The target is the bacterial bifunctional NMN adenylyltransferase/Nudix hydrolase.

Target sequence: MPYSYAYPRPMLTVDVTAARAGNEGPEVLLIQRGHPPFEGCWALPGGFVEEGETLEQAARRELEEETGLRGIPLEQLATFGNPGRDPRGWTVSVVFWSWLEPNTAHTVAAGDDAAAARWWALDGLPPLAFDHVEILAAFVTRLNREGTIV

Starting minibinder sequence: MLRDLSGWTREEIFEWAKEHMAAWARYTDFTPEQVTELAREVMEELGPETPTGGEFQRVLLRTFRAAARR

Backbone model:
């Protein structure tokens, strides 16, 4: 049975910043969007939280559905909720992060509605959807503070 | 922040870069003077031609990351 509210509420999404060491510096996992908005642009794996899921469950589900990546540790990074960040409507995202071990044999492949899934160097990123460049700025700062990436 | 920058003046693009660097600096110990200098570095890297929104994003983040490593 659906919930009903007297006042507008934001939609809740999750996104995942999964990164690893690469030959040309750190890389982040992105998916290519197959549909509007931002069709053809790249984005962090993610999506809407479904009824009954924890935020981490939603993050793991979306990551696996869109990229095939599974079995990695996830930690919350930050919440992004500035008005207008999502042209579809009022949306808040809880963002997770993970730094993969350098010798990890994780196979990624586009799934679900994604057109592609690929590792991108942080210094050579493609055009990013939504506010995902903001998310990556926070991620970079977090990892530099912790000494994880160079 | 992926935007069409066609028709923007160089001063408008600079102020836009400075706004984003200032917002991101809240995660750092950067001073306002450092924020302004980083925005200048972005403009130098972009060169004289109007950038695409994607090129702007890429150069902005790359410049921020390089500074945060220092």
């Amino acid at each position: 049975m659906p919930y009903s509210y007297a006042y507008p509420r934001p939609m809740l999404t999750v996104d995942v910043t999964a990164a690893r060491a690469g030959n040309e510096g750190p890389e982040v996992l992105l998916i290519q969007r197959g549909h509007p908005p931002f069709e053809g642009c790249w984005a962090l794996p993610g999506g809407f939280v479904e009824e009954g899921e924890t935020l981490e469950q939603a993050a793991r589900r979306e990551l696996e559905e869109e990229t095939g990546l599974r079995g990695i540790p996830l930690e919350q990074l930050a919440t992004f909720g500035n008005p207008g960040r999502d042209p579809r409507g009022w949306t808040v995202s809880v963002v997770f992060w993970s730094w993969l071990e350098p010798n990890t044999a994780h196979t990624v492949a586009a799934g679900d509605d994604a057109a592609a899934a690929r590792w991108w160097a942080l210094d050579g990123l493609p055009p990013l959807a939504f506010d995902h460049v903001e998310i990556l700025a926070a991620f970079v700062t977090r990892l530099n503070r912790e000494g994880t990436i160079v | 922040m992926l935007r069409d920058l066609s028709g923007w003046t160089r001063e408008e693009i600079f102020e836009w870069a400075k706004e984003h660097m200032a917002a991101w600096a809240r995660y750092t110990d950067f001073t306002p003077e450092q924020v302004t200098e980083l925005a200048r570095e972005v403009m130098e890297e972009l060169g004289p031609e109007t950038p695409t929104g994607g090129e702007f994003q890429r150069v902005l983040l790359r410049t921020f990351r390089a500074a945060a490593r220092r």

Every structure and every change in binding described here is predicted rather than measured.

## Design 1: L2F/R69M

The predicted binding call for L2F/R69M is a large loss. In the starting design, our first incumbent, loop residue L2 rests against target F38 and P127, while R69 in helix 3 meets target V150. The variant cannot be placed reliably, so the contacts cannot tell us which substitution is responsible.

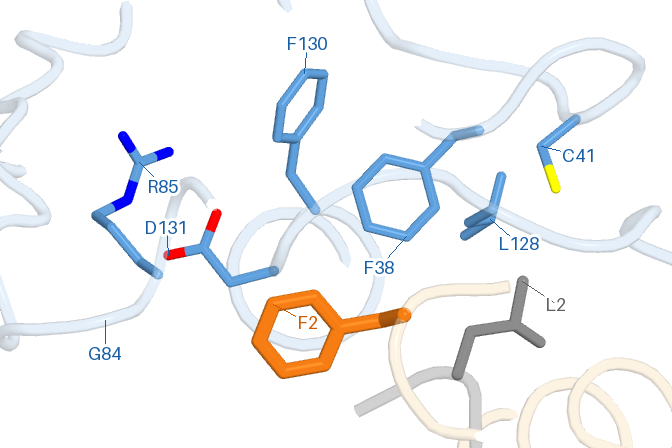
L2F near target F38, L128 and F130, with the old side chain gray, the new one orange and target residues blue. Each close-up shows one of several predicted models, with close polar atoms joined by dashes; only those that persist from model to model count as bonds in the text.

## Design 2: L2H/R58K

If the binder takes on L2H/R58K, its engagement is expected to be severely impaired. H2 keeps target F38 and hydrogen-bonds to the L128 backbone but gives up P127, and K58 in helix 3 only grazes target G124, where arginine packed. The polar contact may be poor compensation for lost packing, though neither substitution is isolated.

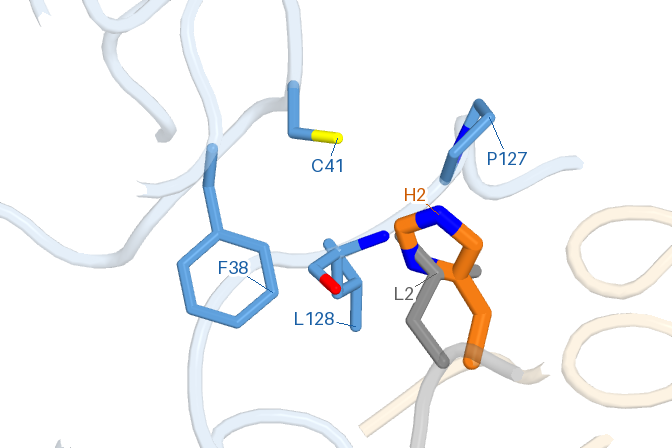
L2H beside target F38, P127 and L128.

## Design 3: F64H/R65K

In the F64H/R65K variant, modelled binding is far weaker than in the incumbent. On the incumbent's helix 3, F64 covers target A137, while R65 lies against target P26, L122 and V140, forms a salt bridge with D123 and hydrogen-bonds to the V150 backbone. No dependable complex emerges for the variant. Lysine retains the charge, so the cost may come from losing arginine's shape, the hydrophobic phenyl ring, or both.

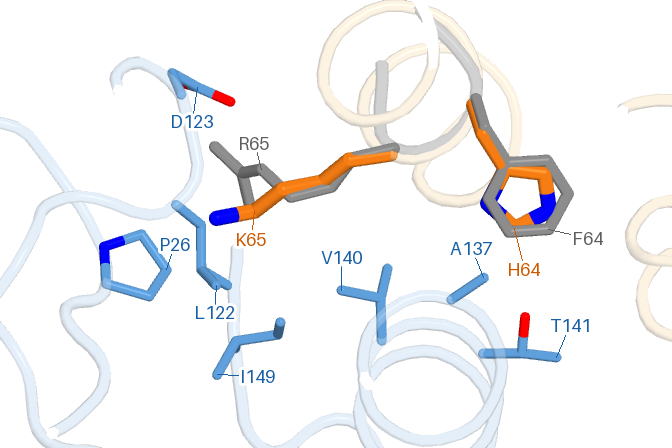
F64H/R65K overlaid on the earlier pose, near target D123, A137 and V140.

## Design 4: W24K

Set against the incumbent, W24K is predicted to bind far less well. W24 in helix 1 lies across V133, E134 and A137 of a target helix and hydrogen-bonds to E134. Lysine could in principle pair with that glutamate, yet the variant has no convincing docked arrangement. A charge probably sits badly beside the valine and alanine.

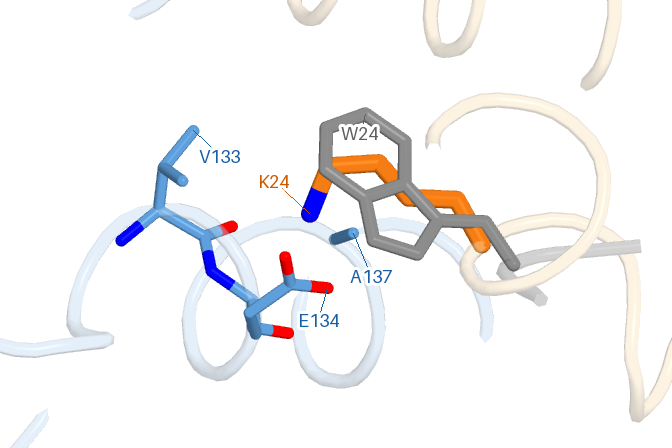
W24K overlaid on the earlier pose, with target V133, E134 and A137.

## Design 5: L2R

For L2R, the computed call is a large loss of binding. Leucine offers target F38 and P127 a compact hydrocarbon surface, whereas arginine is long and charged. That mismatch is a plausible cause, although the variant's placement is too uncertain to show new contacts.

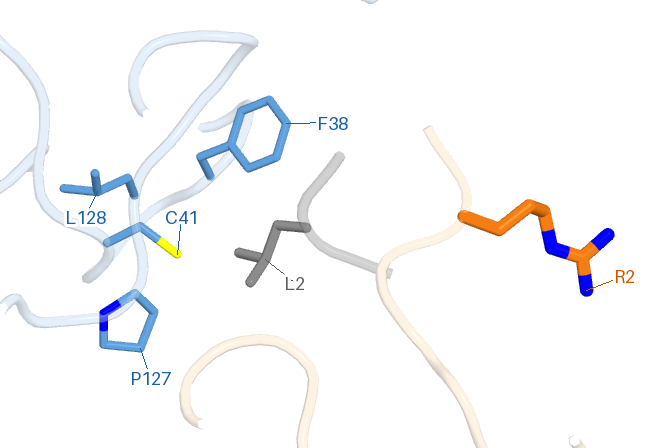
L2R overlaid on the earlier pose, near target F38 and P127.

## Design 6: W24L

With W24L, engagement is expected to be enhanced, and this becomes the incumbent. L24 keeps packing against target E134 and A137, without tryptophan's hydrogen bond or V133 contact. Elsewhere, binder A23 reaches target E134 and binder R69 forms a salt bridge with target D123, while packing against target T141, G124 and L136 drops away. The smaller hydrophobe may let the binder's helices settle more comfortably.

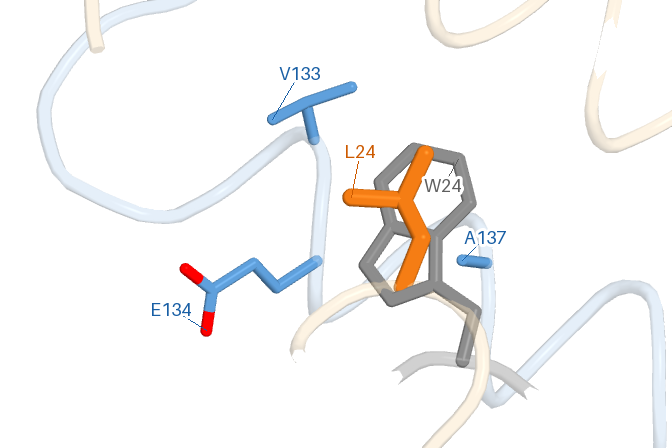
W24L against target V133, E134 and A137.

## Design 7: L2I/R26K

In the L2I/R26K variant, predicted binding is weaker than in the incumbent. I2 holds target P127 but loses F38. Loop residue R26 only brushes target T79 and F80, and lysine finds no consistent partner. Leucine's branching may reach the aromatic ring better, though R26K could contribute too.

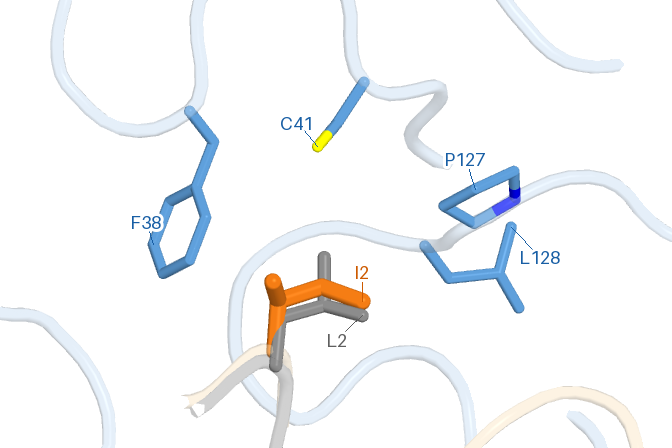
L2I beside target F38 and P127.

## Design 8: L24Q/Y27I

Compared with the incumbent, L24Q/Y27I is far inferior in modelled binding. It puts a polar amide where L24 meets target E134 and A137, and removes the Y27 ring that the binder's loop lays against target A78 and A138. Either change could disrupt packing, and there is no trustworthy complex to distinguish them.

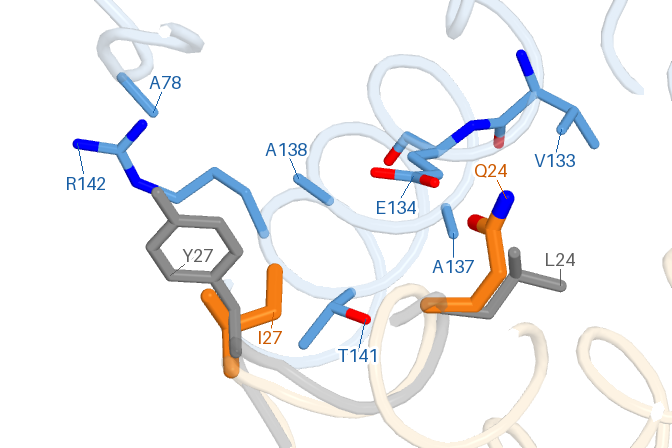
L24Q/Y27I overlaid on the earlier pose, near target A78, E134, A137 and A138.

## Design 9: T28Y/R58F

The binding prediction for T28Y/R58F is a large loss. In the incumbent, loop residue T28 skims target T141 and R58 skims target L125, so little direct contact is at stake. The aromatic rings might crowd the interface, but the variant cannot be positioned with confidence and the contacts leave the result unexplained.

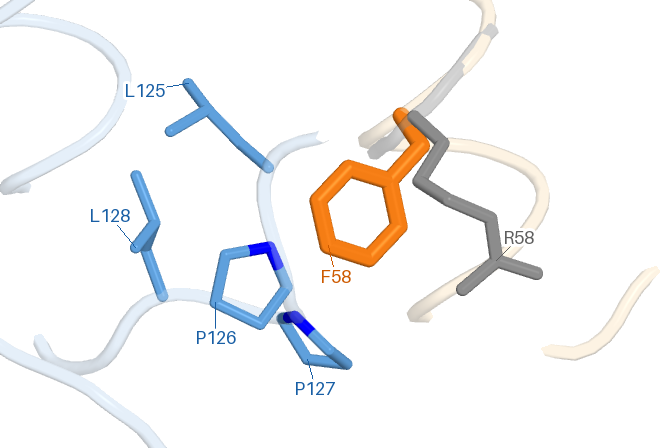
R58F overlaid on the earlier pose, beside target L125, P126 and P127.

## Design 10: R65E

If the binder takes on R65E, its engagement is predicted to be impaired. R65 touches target L122 and pairs with D123, whereas glutamate lies against target V140. Binder R69 also loses its bridge to D123, although binder L61 gains contact with target A137. Repulsion from the target's aspartate is a reasonable inference.

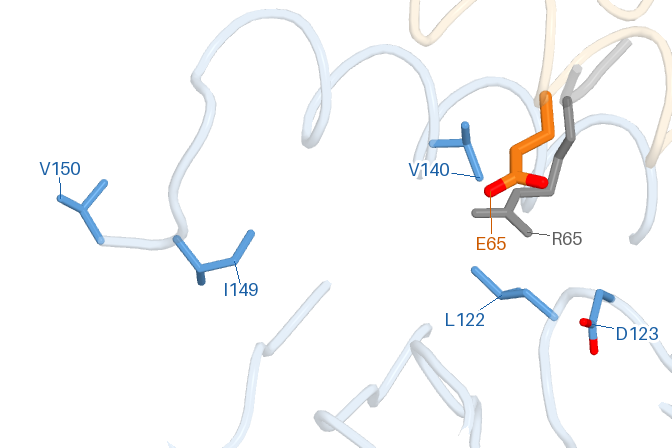
R65E near target L122, D123 and V140.

## Design 11: H20Y/R65E

In the H20Y/R65E variant, computed binding is far weaker than in the incumbent. E65 again meets target V140, and the bridges to target D123 disappear. In helix 1, H20 hardly reaches target E134, while tyrosine leans on target V133. Binder M1 loses V133, and binder R69 loses target V150. Comparison with R65E alone suggests that tyrosine adds a penalty, perhaps by displacing the binder's N terminus.

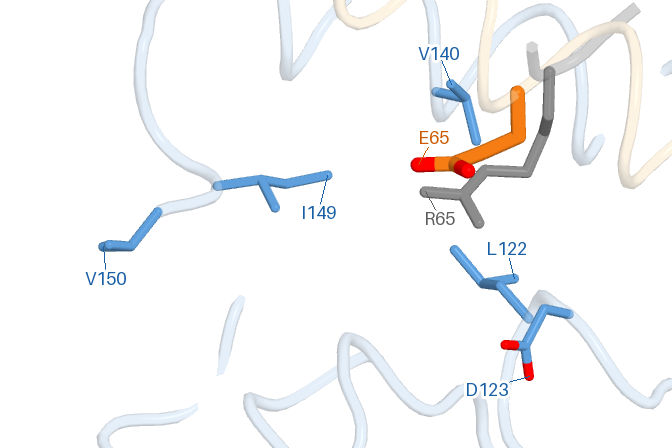
R65E with target D123, V140 and V150.

## Design 12: H20M/A68L

Set against the incumbent, H20M/A68L is superior in predicted binding, and both substitutions are carried forward. M20 packs against target E134, which histidine only grazed. In helix 3, A68's backbone hydrogen bond to target N144 gives way to leucine packing against target V140 and N144. Binder M1 shifts from target V133 to R85 and F130, and binder R58 hydrogen-bonds to the target L125 backbone. Both new side chains plausibly improve coverage of the target helix, but their contributions cannot be separated.

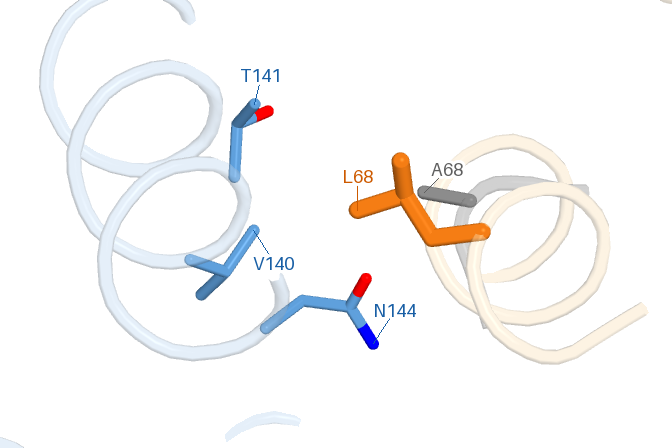
A68L against target V140, T141 and N144.

## Design 13: M1V/R65I

The computed binding call for M1V/R65I is essentially no change, so the incumbent stays. At the N terminus, valine loses methionine's packing against target R85 and F130. I65 exchanges target L122 and the D123 salt bridge for V140. Other contacts rearrange, with gains at target T141, P127 and L125 that may offset the losses. Evidently the predictions can tolerate an uncharged residue at binder position 65.

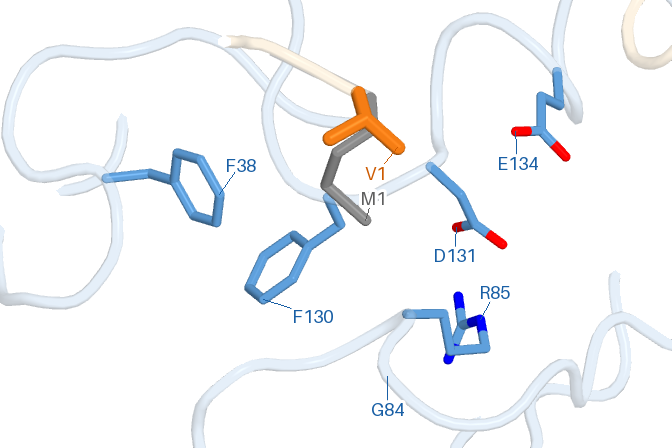
M1V near target R85, F130 and E134.

## Design 14: R69W

With R69W, engagement is expected to be roughly preserved, and the substitution is not kept. Tryptophan retains the hydrogen bond to the target V150 backbone and packs against target I149 instead of V150. The position's bridge to target D123 goes, as does binder R58's hydrogen bond to target L125. The new packing may make up the difference.

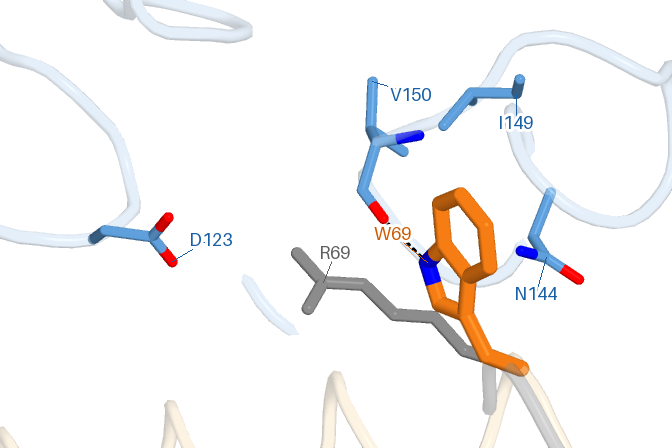
R69W near target D123, I149 and V150.

## Design 15: L24S/L61V

In the L24S/L61V variant, modelled binding is far weaker than in the incumbent. There, L24 covers target V133, E134 and A137, and L61 reaches A137 from helix 3. The variant has no reliable placement, but shortening both side chains and making one polar probably leaves this patch poorly filled.

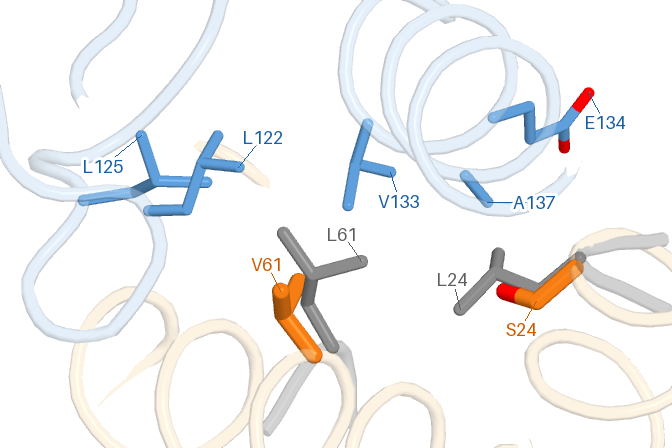
L24S/L61V near target L125, V133, E134 and A137.

## Design 16: L24A/L61M

Compared with the incumbent, L24A/L61M is superior in computed binding and takes its place. A24 makes only glancing contact with target A137, while M61 keeps A137 and extends to target L125 and L136. Binder L2 adds target L128, binder R58 meets target G124, and the binder's M1 backbone hydrogen-bonds to target E134. Alanine may make room for the longer, flexible methionine to fit, although neither substitution is tested alone.

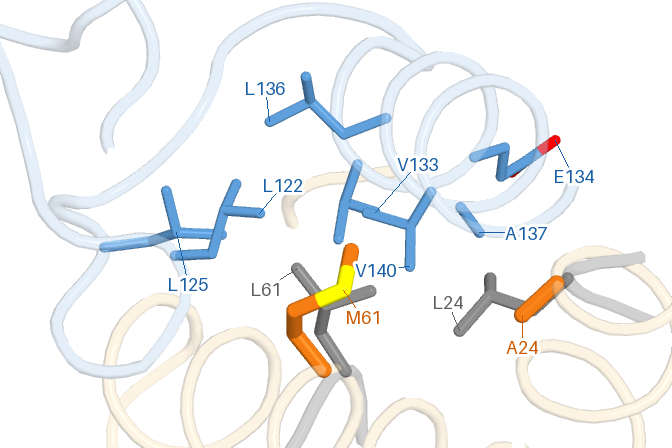
L24A/L61M with target L125, L136 and A137.

## Design 17: R69V

The predicted binding call for R69V is no appreciable change, and arginine stays. In this incumbent R69 simply rests against target V150, and valine does the same. That contact appears not to need a charge.

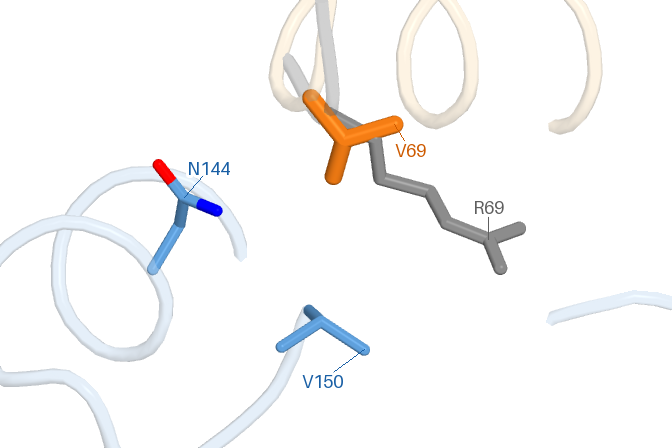
R69V beside target N144 and V150.

## What the target favors

The best design overall is design 16, which carries H20M/W24A/L61M/A68L relative to the start and is predicted to bind far better than it.

Final sequence: MLRDLSGWTREEIFEWAKEMMAAAARYTDFTPEQVTELAREVMEELGPETPTGGEFQRVLMRTFRAALRR

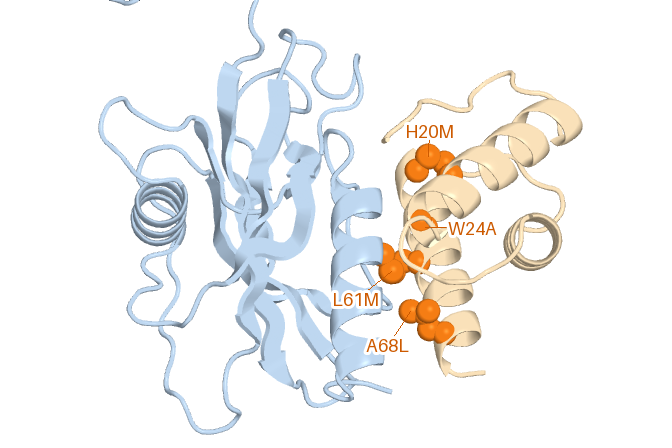
The final complex, with the target pale blue, the binder pale orange and side chains that differ from the start as orange spheres.

The predictions favor well-fitted nonpolar coverage of the target helix from V133 to N144. Binder M20 and A23 lie against target E134, binder M61 and F64 converge on target A137, and binder L68 covers target V140 and N144. From the binder's loop, Y27 adds a ring against target A78 and A138. At binder position 24, leucine is preferred to tryptophan, and alanine does well when paired with M61. Lysine there is disfavored, as are L24Q/Y27I and L24S/L61V.

Along the target's loops, the predictions favor leucine at binder position 2, against target F38, P127 and L128. Every variant replacing it fares worse, though only L2R isolates the position. Binder Q57 and R58 supply hydrogen bonds to the target backbone, and binder R65 pairs with target D123. Glutamate at binder position 65 is best avoided, while isoleucine is tolerated alongside M1V. F64H/R65K and the added rings of T28Y/R58F are strongly disfavored. Binder position 69 is more forgiving, accepting tryptophan or valine with little predicted change in binding.